Reading a nanobody interface on a SnoaL-like domain-containing protein

The target, a SnoaL-like domain-containing protein: MRSAYRIVSDHYAASSRGDLAGMLADMDERTEWTEMAGFPLAGTYVGAAAIGAGVFQALQRDWEGFRVEIERLIDGGDSVIAVGRYAATHRRSGKSFEARVAHVWTVEDGRIRRFEQFCDTLLVDRATR

The starting binder, a nanobody (VHH): QVQLQESGGGLVQPGGSLRLSCAASGFTFSTPISNWVRQAPGEGREWVSSIFWDTGITYYADSVKGRFTIARDNVKNTLYLLMDSLKSDDTAVYYCARLTVDRSEGNRYHMSWGQGTQVTVSS

Structure prediction before any mutation:
């Protein structure tokens, strides 16, 4: 069974390739994915199908080149903290942003149970205007 | 509780057309993205098409591009799939799947699924 650190690392590797199936591979119908209040997609998405459609496809719709560049993964056993930055260009406004981000992951029984996003939503919001 | 019901399936010859509908019932809700998914006998589920409800932006699987059209009716809160130039390998149960939100707890999003409608393409 892969460690939480490996599972999260594999998710970010899939994300860097644009591999949607790989990004969802360790999620199931109970996974809760929270986009921070103030982010355009703010809310909690429950289950891999809702996450894929409501977060990943929606980001592709709204942003050109949306990516997370991970600077550091902190191994907390069943929890993992990623620190890095977002970068993207908003398709409608044409404005770009870079913002610091932290992600908190919780893994149980080899499955992603919870994800929480923390970022500088002011910079993101300015880019949508 | 949102309930989704597909209709419009049936038996059709190759080259024929069908229009599927997905009616929603229950409390008023917001749905940012709606989908058609199909499952052929003995196969896994295959994504067919999506539409973002607010913008009307659409996406299609390569296997159906140019033959299928997804649409929505905001007034009737109904999702459609117009299927043209049907082939035998389009035979499947077609499901409506709509992302829904419960705003009572800070926007909780779930995928809601219908029961499916059978489409059979055979001579």
């Amino acid at each position: 069974m892969r460690s939480a650190y490996r599972i999260v690392s594999d998710h970010y590797a899939a994300s860097s390739r644009g591999d949607l199936a790989g990004m969802l591979a360790d999620m199931d119908e109970r996974t809760e994915w929270t986009e921070m209040a103030g982010f355009p997609l703010a809310g909690t998405y429950v289950g891999a199908a809702a996450i894929g459609a409501g977060v990943f496809q929606a980001l592709q719709r709204d942003w050109e080149g949306f990516r997370v560049e991970i600077e550091r993964l902190i191994d907390g056993g069943d929890s993992v903290i990623a620190v890095g930055r977002y970068a993207a260009t908003h398709r409608r406004s044409g404005k770009s942003f870079e913002a610091r981000v932290a992600h908190v992951w919780t893994v149980e029984d080899g499955r992603i149970r919870r994800f929480e996003q923390f970022c500088d939503t002011l910079l993101v919001d300015r880019a949508t205007r | 509780q949102v309930q989704l019901q597909e209709s419009g399936g049936g038996l059709v010859q190759p080259g024929g057309s069908l229009r599927l509908s997905c009616a929603a019932s229950g409390f008023t809700f917001s749905t940012p993205i709606s989908n058609w998914v199909r499952q052929a006998p003995g196969e896994g589920r295959e994504w067919v098409s999506s539409i973002f409800w607010d913008t009307g932006i659409t996406y299609y699987a390569d296997s159906v591009k140019g033959r299928f059209t997804i649409a929505r009716d905001n007034v009737k809160n109904t999702l459609y799939l117009l299927m043209d130039s049907l082939k035998s390998d389009d035979t499947a149960v077609y499901y409506c799947a709509r992302l829904t939100v419960d705003r009572s707890e800070g926007n909780r999003y779930h995928m809601s699924w219908g029961q499916g409608t059978q489409v059979t393409v055979s001579s």

The site has two parts. Target strands carrying E32 and G43 to V46 meet the binder's CDR3 through backbone hydrogen bonds and a salt bridge. A helical stretch of the target, from A49 to R61, meets all three CDRs. Residues are numbered sequentially along each chain, not by an antibody scheme. All structures and binding outcomes here are computed, not measured. Each round alters the template, meaning the best design so far.

Round 1. Which word fits the M111A variant's binding, stronger or weaker?

Prediction: Weaker. In CDR3, M111 rests against target A49, whereas alanine only grazes target V46, A49 and A50. Contacts appear elsewhere with target L20 and Q57, but the salt bridge from binder D54 to target R61 disappears. The long methionine probably supplies nonpolar cover that a methyl group cannot.

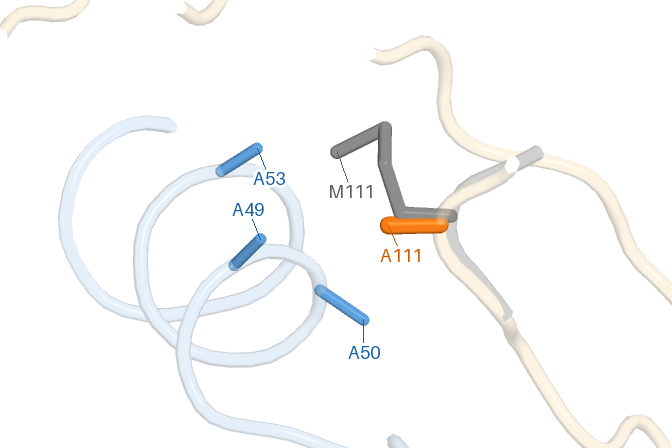
M111A beside target A49, A50 and A53, with the old side chain gray, the new one orange and target residues blue. Dashes in these pictures mark polar contacts in a single prediction; only those that persist from model to model count as bonds in the text.

Round 2. Would ordering L99V give me a better binder than the template?

Prediction: No, a far worse one. Both leucine and valine at this CDR3 position lie against target A50, so the contacts do not explain the drop. The shorter, beta-branched valine may fill the space less well.

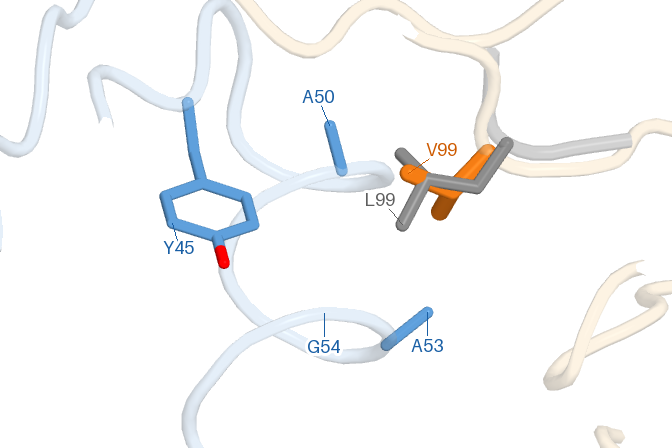
L99V with target Y45, A50, A53 and G54.

Round 3. I need a binder at least as good as the template. Does V101Y clear that bar?

Prediction: No, it falls short. Neither side chain at this CDR3 position keeps a lasting contact with the target. The cost may be indirect, perhaps through the shape of the loop.

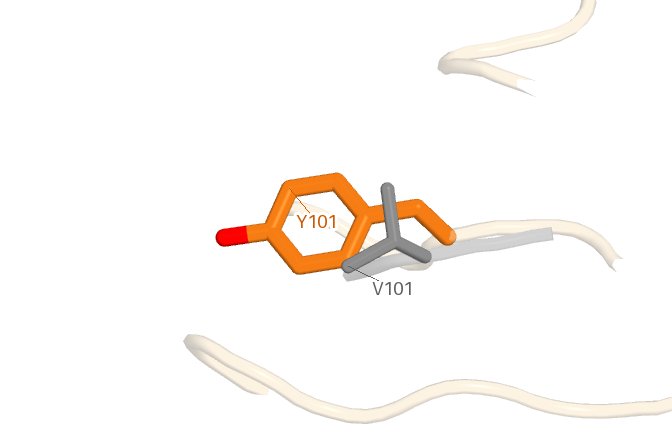
V101Y, with no target residue near enough to draw.

Round 4. Were the binder to carry I57T, how would it fare against the target?

Prediction: Likely better than the template. In CDR2, isoleucine only brushes target R61, while threonine settles against it, and binder Y59 gains a hydrogen bond to that arginine's backbone. A smaller, more polar neighbour plausibly suits the charged residue. I57T joins the template.

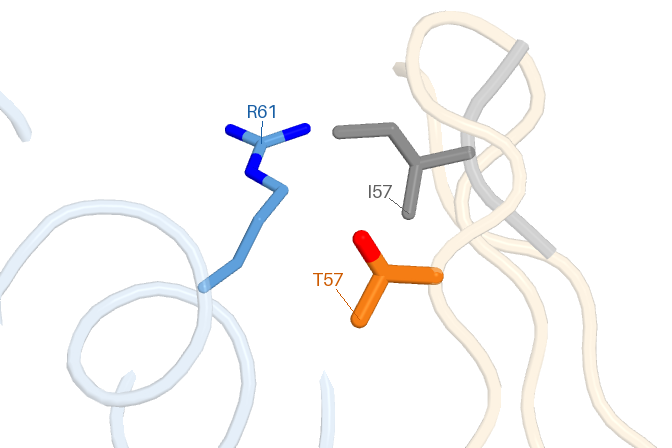
I57T with target R61.

Round 5. What do I33V and H110T together do to the strength of the complex?

Prediction: They strengthen it. Binder position 33 in CDR1 still touches target A53, and position 110 in CDR3 still touches target V46. Binder R108 shifts its packing from target T44 to V46. The smaller side chains may fit more comfortably, but neither can be credited alone. Both are carried forward.

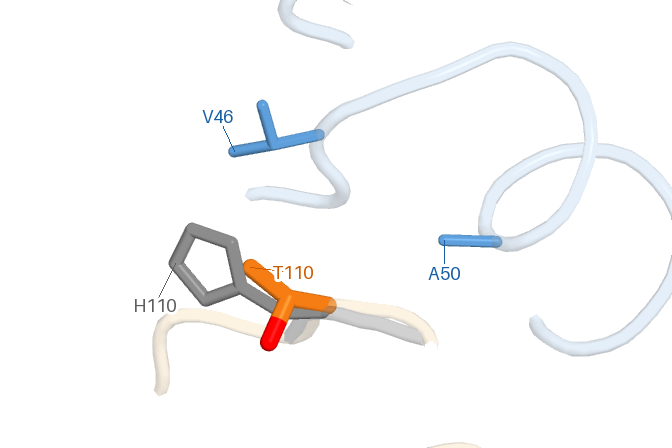
H110T with target V46 and A50.

Round 6. Is the pair F52I and G106N tolerated without loss of affinity?

Prediction: No, much affinity is lost. The CDR2 ring of F52 spans target Q57, A58 and R61, but isoleucine reaches only R61. Binder S50 loses its hydrogen bond to target Q57, and binder D54 and T57 lose their hold on target R61. CDR3 position 106 skims target G43 either way. The missing ring is the likelier cause, though the pair leaves this unproven.

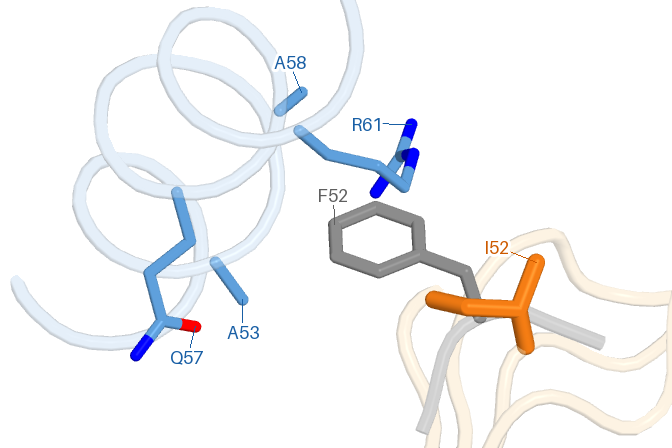
F52I with target A53, Q57, A58 and R61.

Round 7. Is binding stronger or weaker with N35W?

Prediction: Far stronger. The CDR1 asparagine hardly reaches target A53 and Q57. Tryptophan lies across target A49, G52, A53 and Q57 and hydrogen-bonds to Q57. Binder W47 also gains contact with target L20, and binder M111 with target A50. Alanine and glycine leave a helix surface open, which probably lets the broad indole lie close. N35W enters the template.

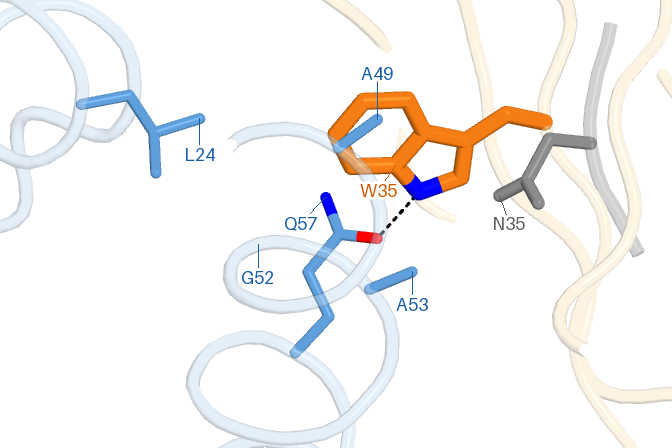
N35W with target L24, A49, G52, A53 and Q57.

Round 8. Would I get a better binder by ordering S50H?

Prediction: No, a much worse one. Histidine keeps the CDR2 serine's hydrogen bond to target Q57, but binder W35 loses its own bond to that glutamine, along with its packing against target G52 and Q57. The bulkier residue seems to crowd the tryptophan away from their shared partner.

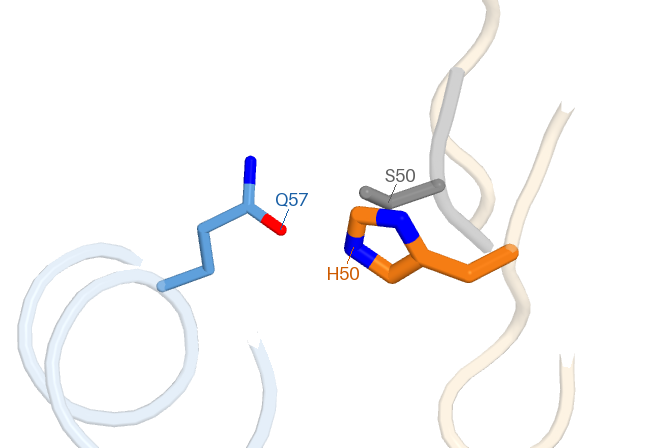
S50H with target Q57.

Round 9. Does a variant with S50T and F52L at least match the template?

Prediction: No, it falls far short. In CDR2, threonine loses the bond to target Q57, and leucine retains only a glancing touch on target R61. Binder V33 leaves target A53, and binder W35 leaves target A49 and G52. New contacts from binder Y59 and Y109 suggest a shifted pose, for which neither change can be singled out.

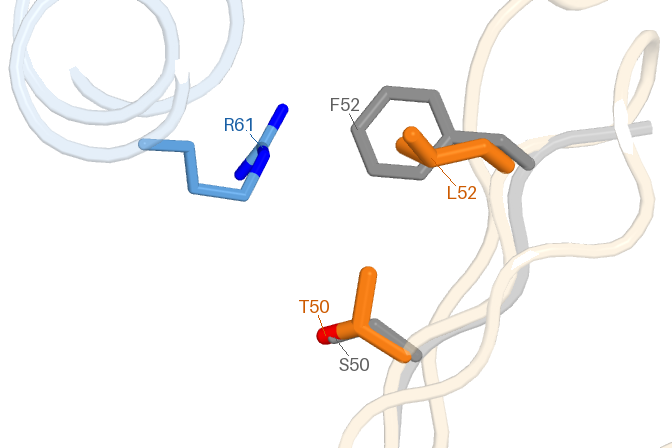
F52L and S50T with target R61, the old binder laid onto the new pose.

Round 10. How would a binder carrying V33F and W35N fare relative to the template?

Prediction: Likely far worse. Within CDR1, phenylalanine contacts target A53 just as valine does, while asparagine gives up the tryptophan's broad packing and its bond to target Q57. Undoing round 7 could account for the loss, and a ring at position 33 evidently does not make up for it.

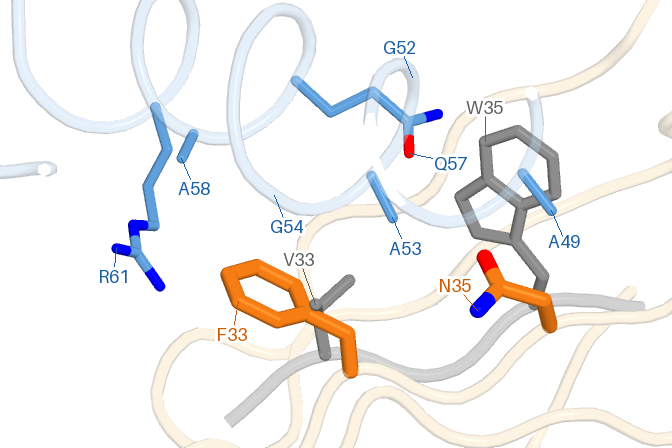
W35N and V33F with target A49, G52, A53, G54, Q57, A58 and R61.

Round 11. What effect does P32V have on the strength of the complex?

Prediction: It weakens it greatly. The CDR1 proline only grazes target R61, and valine makes no stable contact. Binder W35 comes away from target G52 and Q57, although CDR3 gains contacts with target A42, G43 and Y45. Proline's rigid backbone may help hold the tryptophan in place.

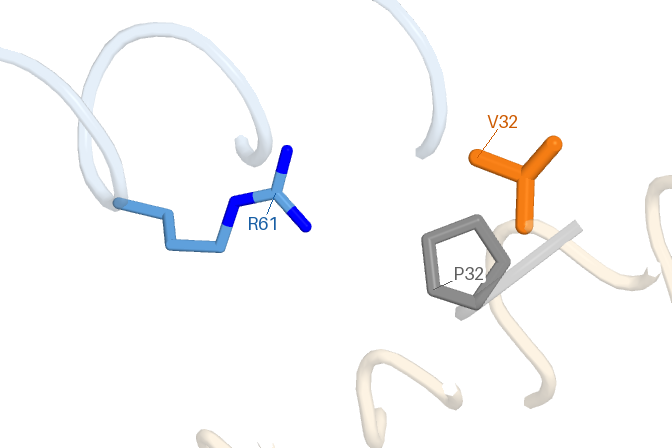
P32V with target R61.

Round 12. Can the binder take W35N and T100G without losing affinity?

Prediction: No, affinity falls sharply. Asparagine again scarcely meets target A53 and Q57, and the contacts of binder W47 with target L20 and binder M111 with target A50 vanish. CDR3 position 100 has no regular target partner before or after. Losing the tryptophan is probably enough, leaving the glycine's effect unknown.

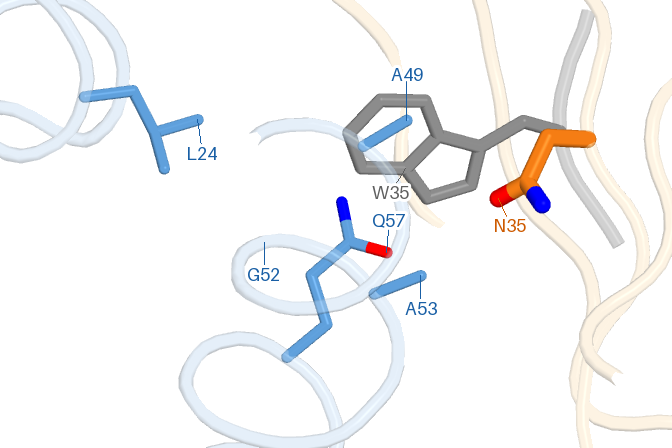
W35N with target L24, A49, G52, A53 and Q57.

Round 13. Stronger or weaker: which describes binding with F52M?

Prediction: Much weaker. Methionine keeps target R61 but misses Q57 and A58, and binder V33 and W35 lose packing along the helix. This single change suggests that hydrophobicity alone is insufficient here, and that the flat ring helps seat CDR1 as well as CDR2.

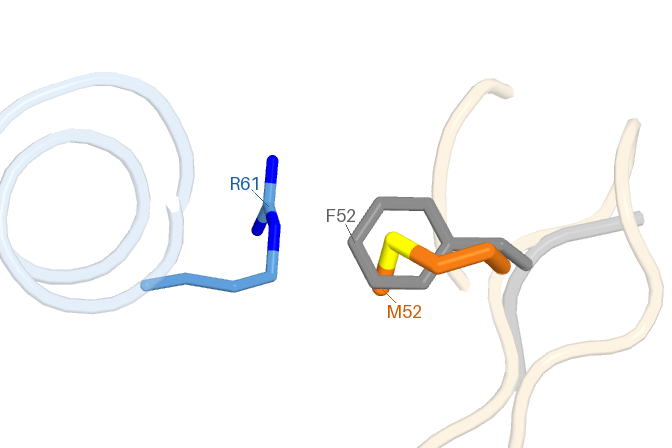
F52M with target R61, the old binder laid onto the new pose.

Round 14. Would ordering T57Q improve on the binder I have now?

Prediction: No, it gives a roughly equivalent binder. Glutamine leans on target R61 as threonine does, so this CDR2 position appears to accept polar side chains of different lengths. The template keeps threonine.

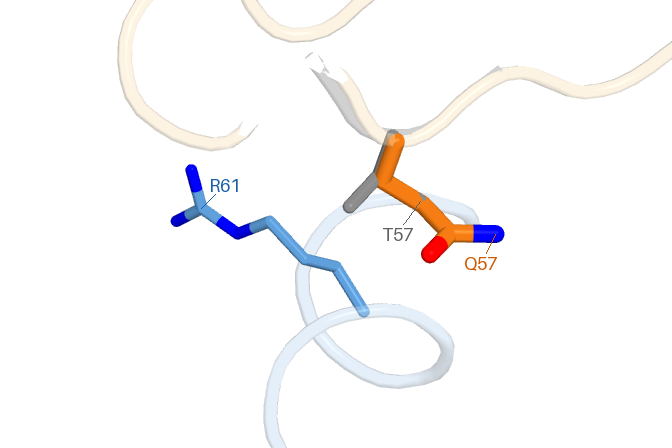
T57Q with target R61.

Round 15. If the template sets the bar, does W35N with N107P clear it?

Prediction: No, it falls short. The tryptophan's helix contacts go, as do those of binder W47 with target L20 and binder M111 with target A50. In CDR3, proline preserves the backbone hydrogen bond with target T44 and adds packing against target G43. The drop is milder than in the other W35N rounds, so proline may compensate in part, but it is not tested alone.

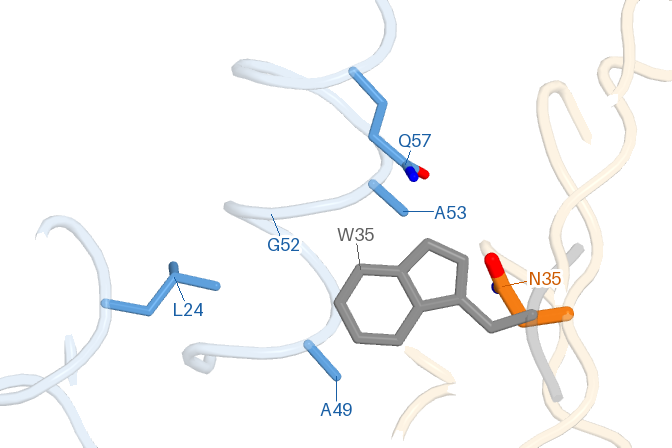
W35N with target L24, A49, G52, A53 and Q57.

The best design overall is the round 7 template, carrying I33V, N35W, I57T and H110T, and it is predicted to bind far better than the start.

Its sequence: QVQLQESGGGLVQPGGSLRLSCAASGFTFSTPVSWWVRQAPGEGREWVSSIFWDTGTTYYADSVKGRFTIARDNVKNTLYLLMDSLKSDDTAVYYCARLTVDRSEGNRYTMSWGQGTQVTVSS

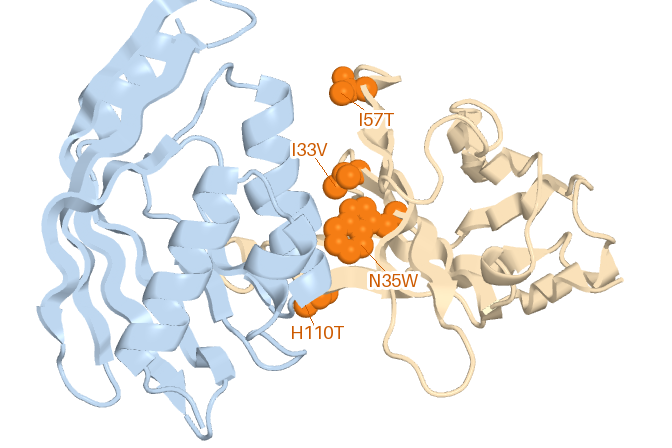
The whole final complex, target pale blue and binder pale orange, with side chains that differ from the start as orange spheres.

For this target, the predictions favor broad aromatic side chains against the helix: binder W35 over target A49, G52, A53 and Q57, and binder F52 over target Q57, A58 and R61. They also favor a small binder S50 bonding to target Q57, and an acidic D54 with a polar residue at binder position 57 beside target R61. In CDR3, the nonpolar L99 and M111 cover target A49 and A50, the N107 and Y109 backbones pair with the target strand, and R108 forms a salt bridge with target E32. Compact V33 and T110 in the binder are favored as a pair.

The predictions disfavor removing either the W35 or F52 ring, shortening L99 or M111, and adding bulk at binder position 50. They also argue against P32V and V101Y, even though those binder positions make little or no contact with the target.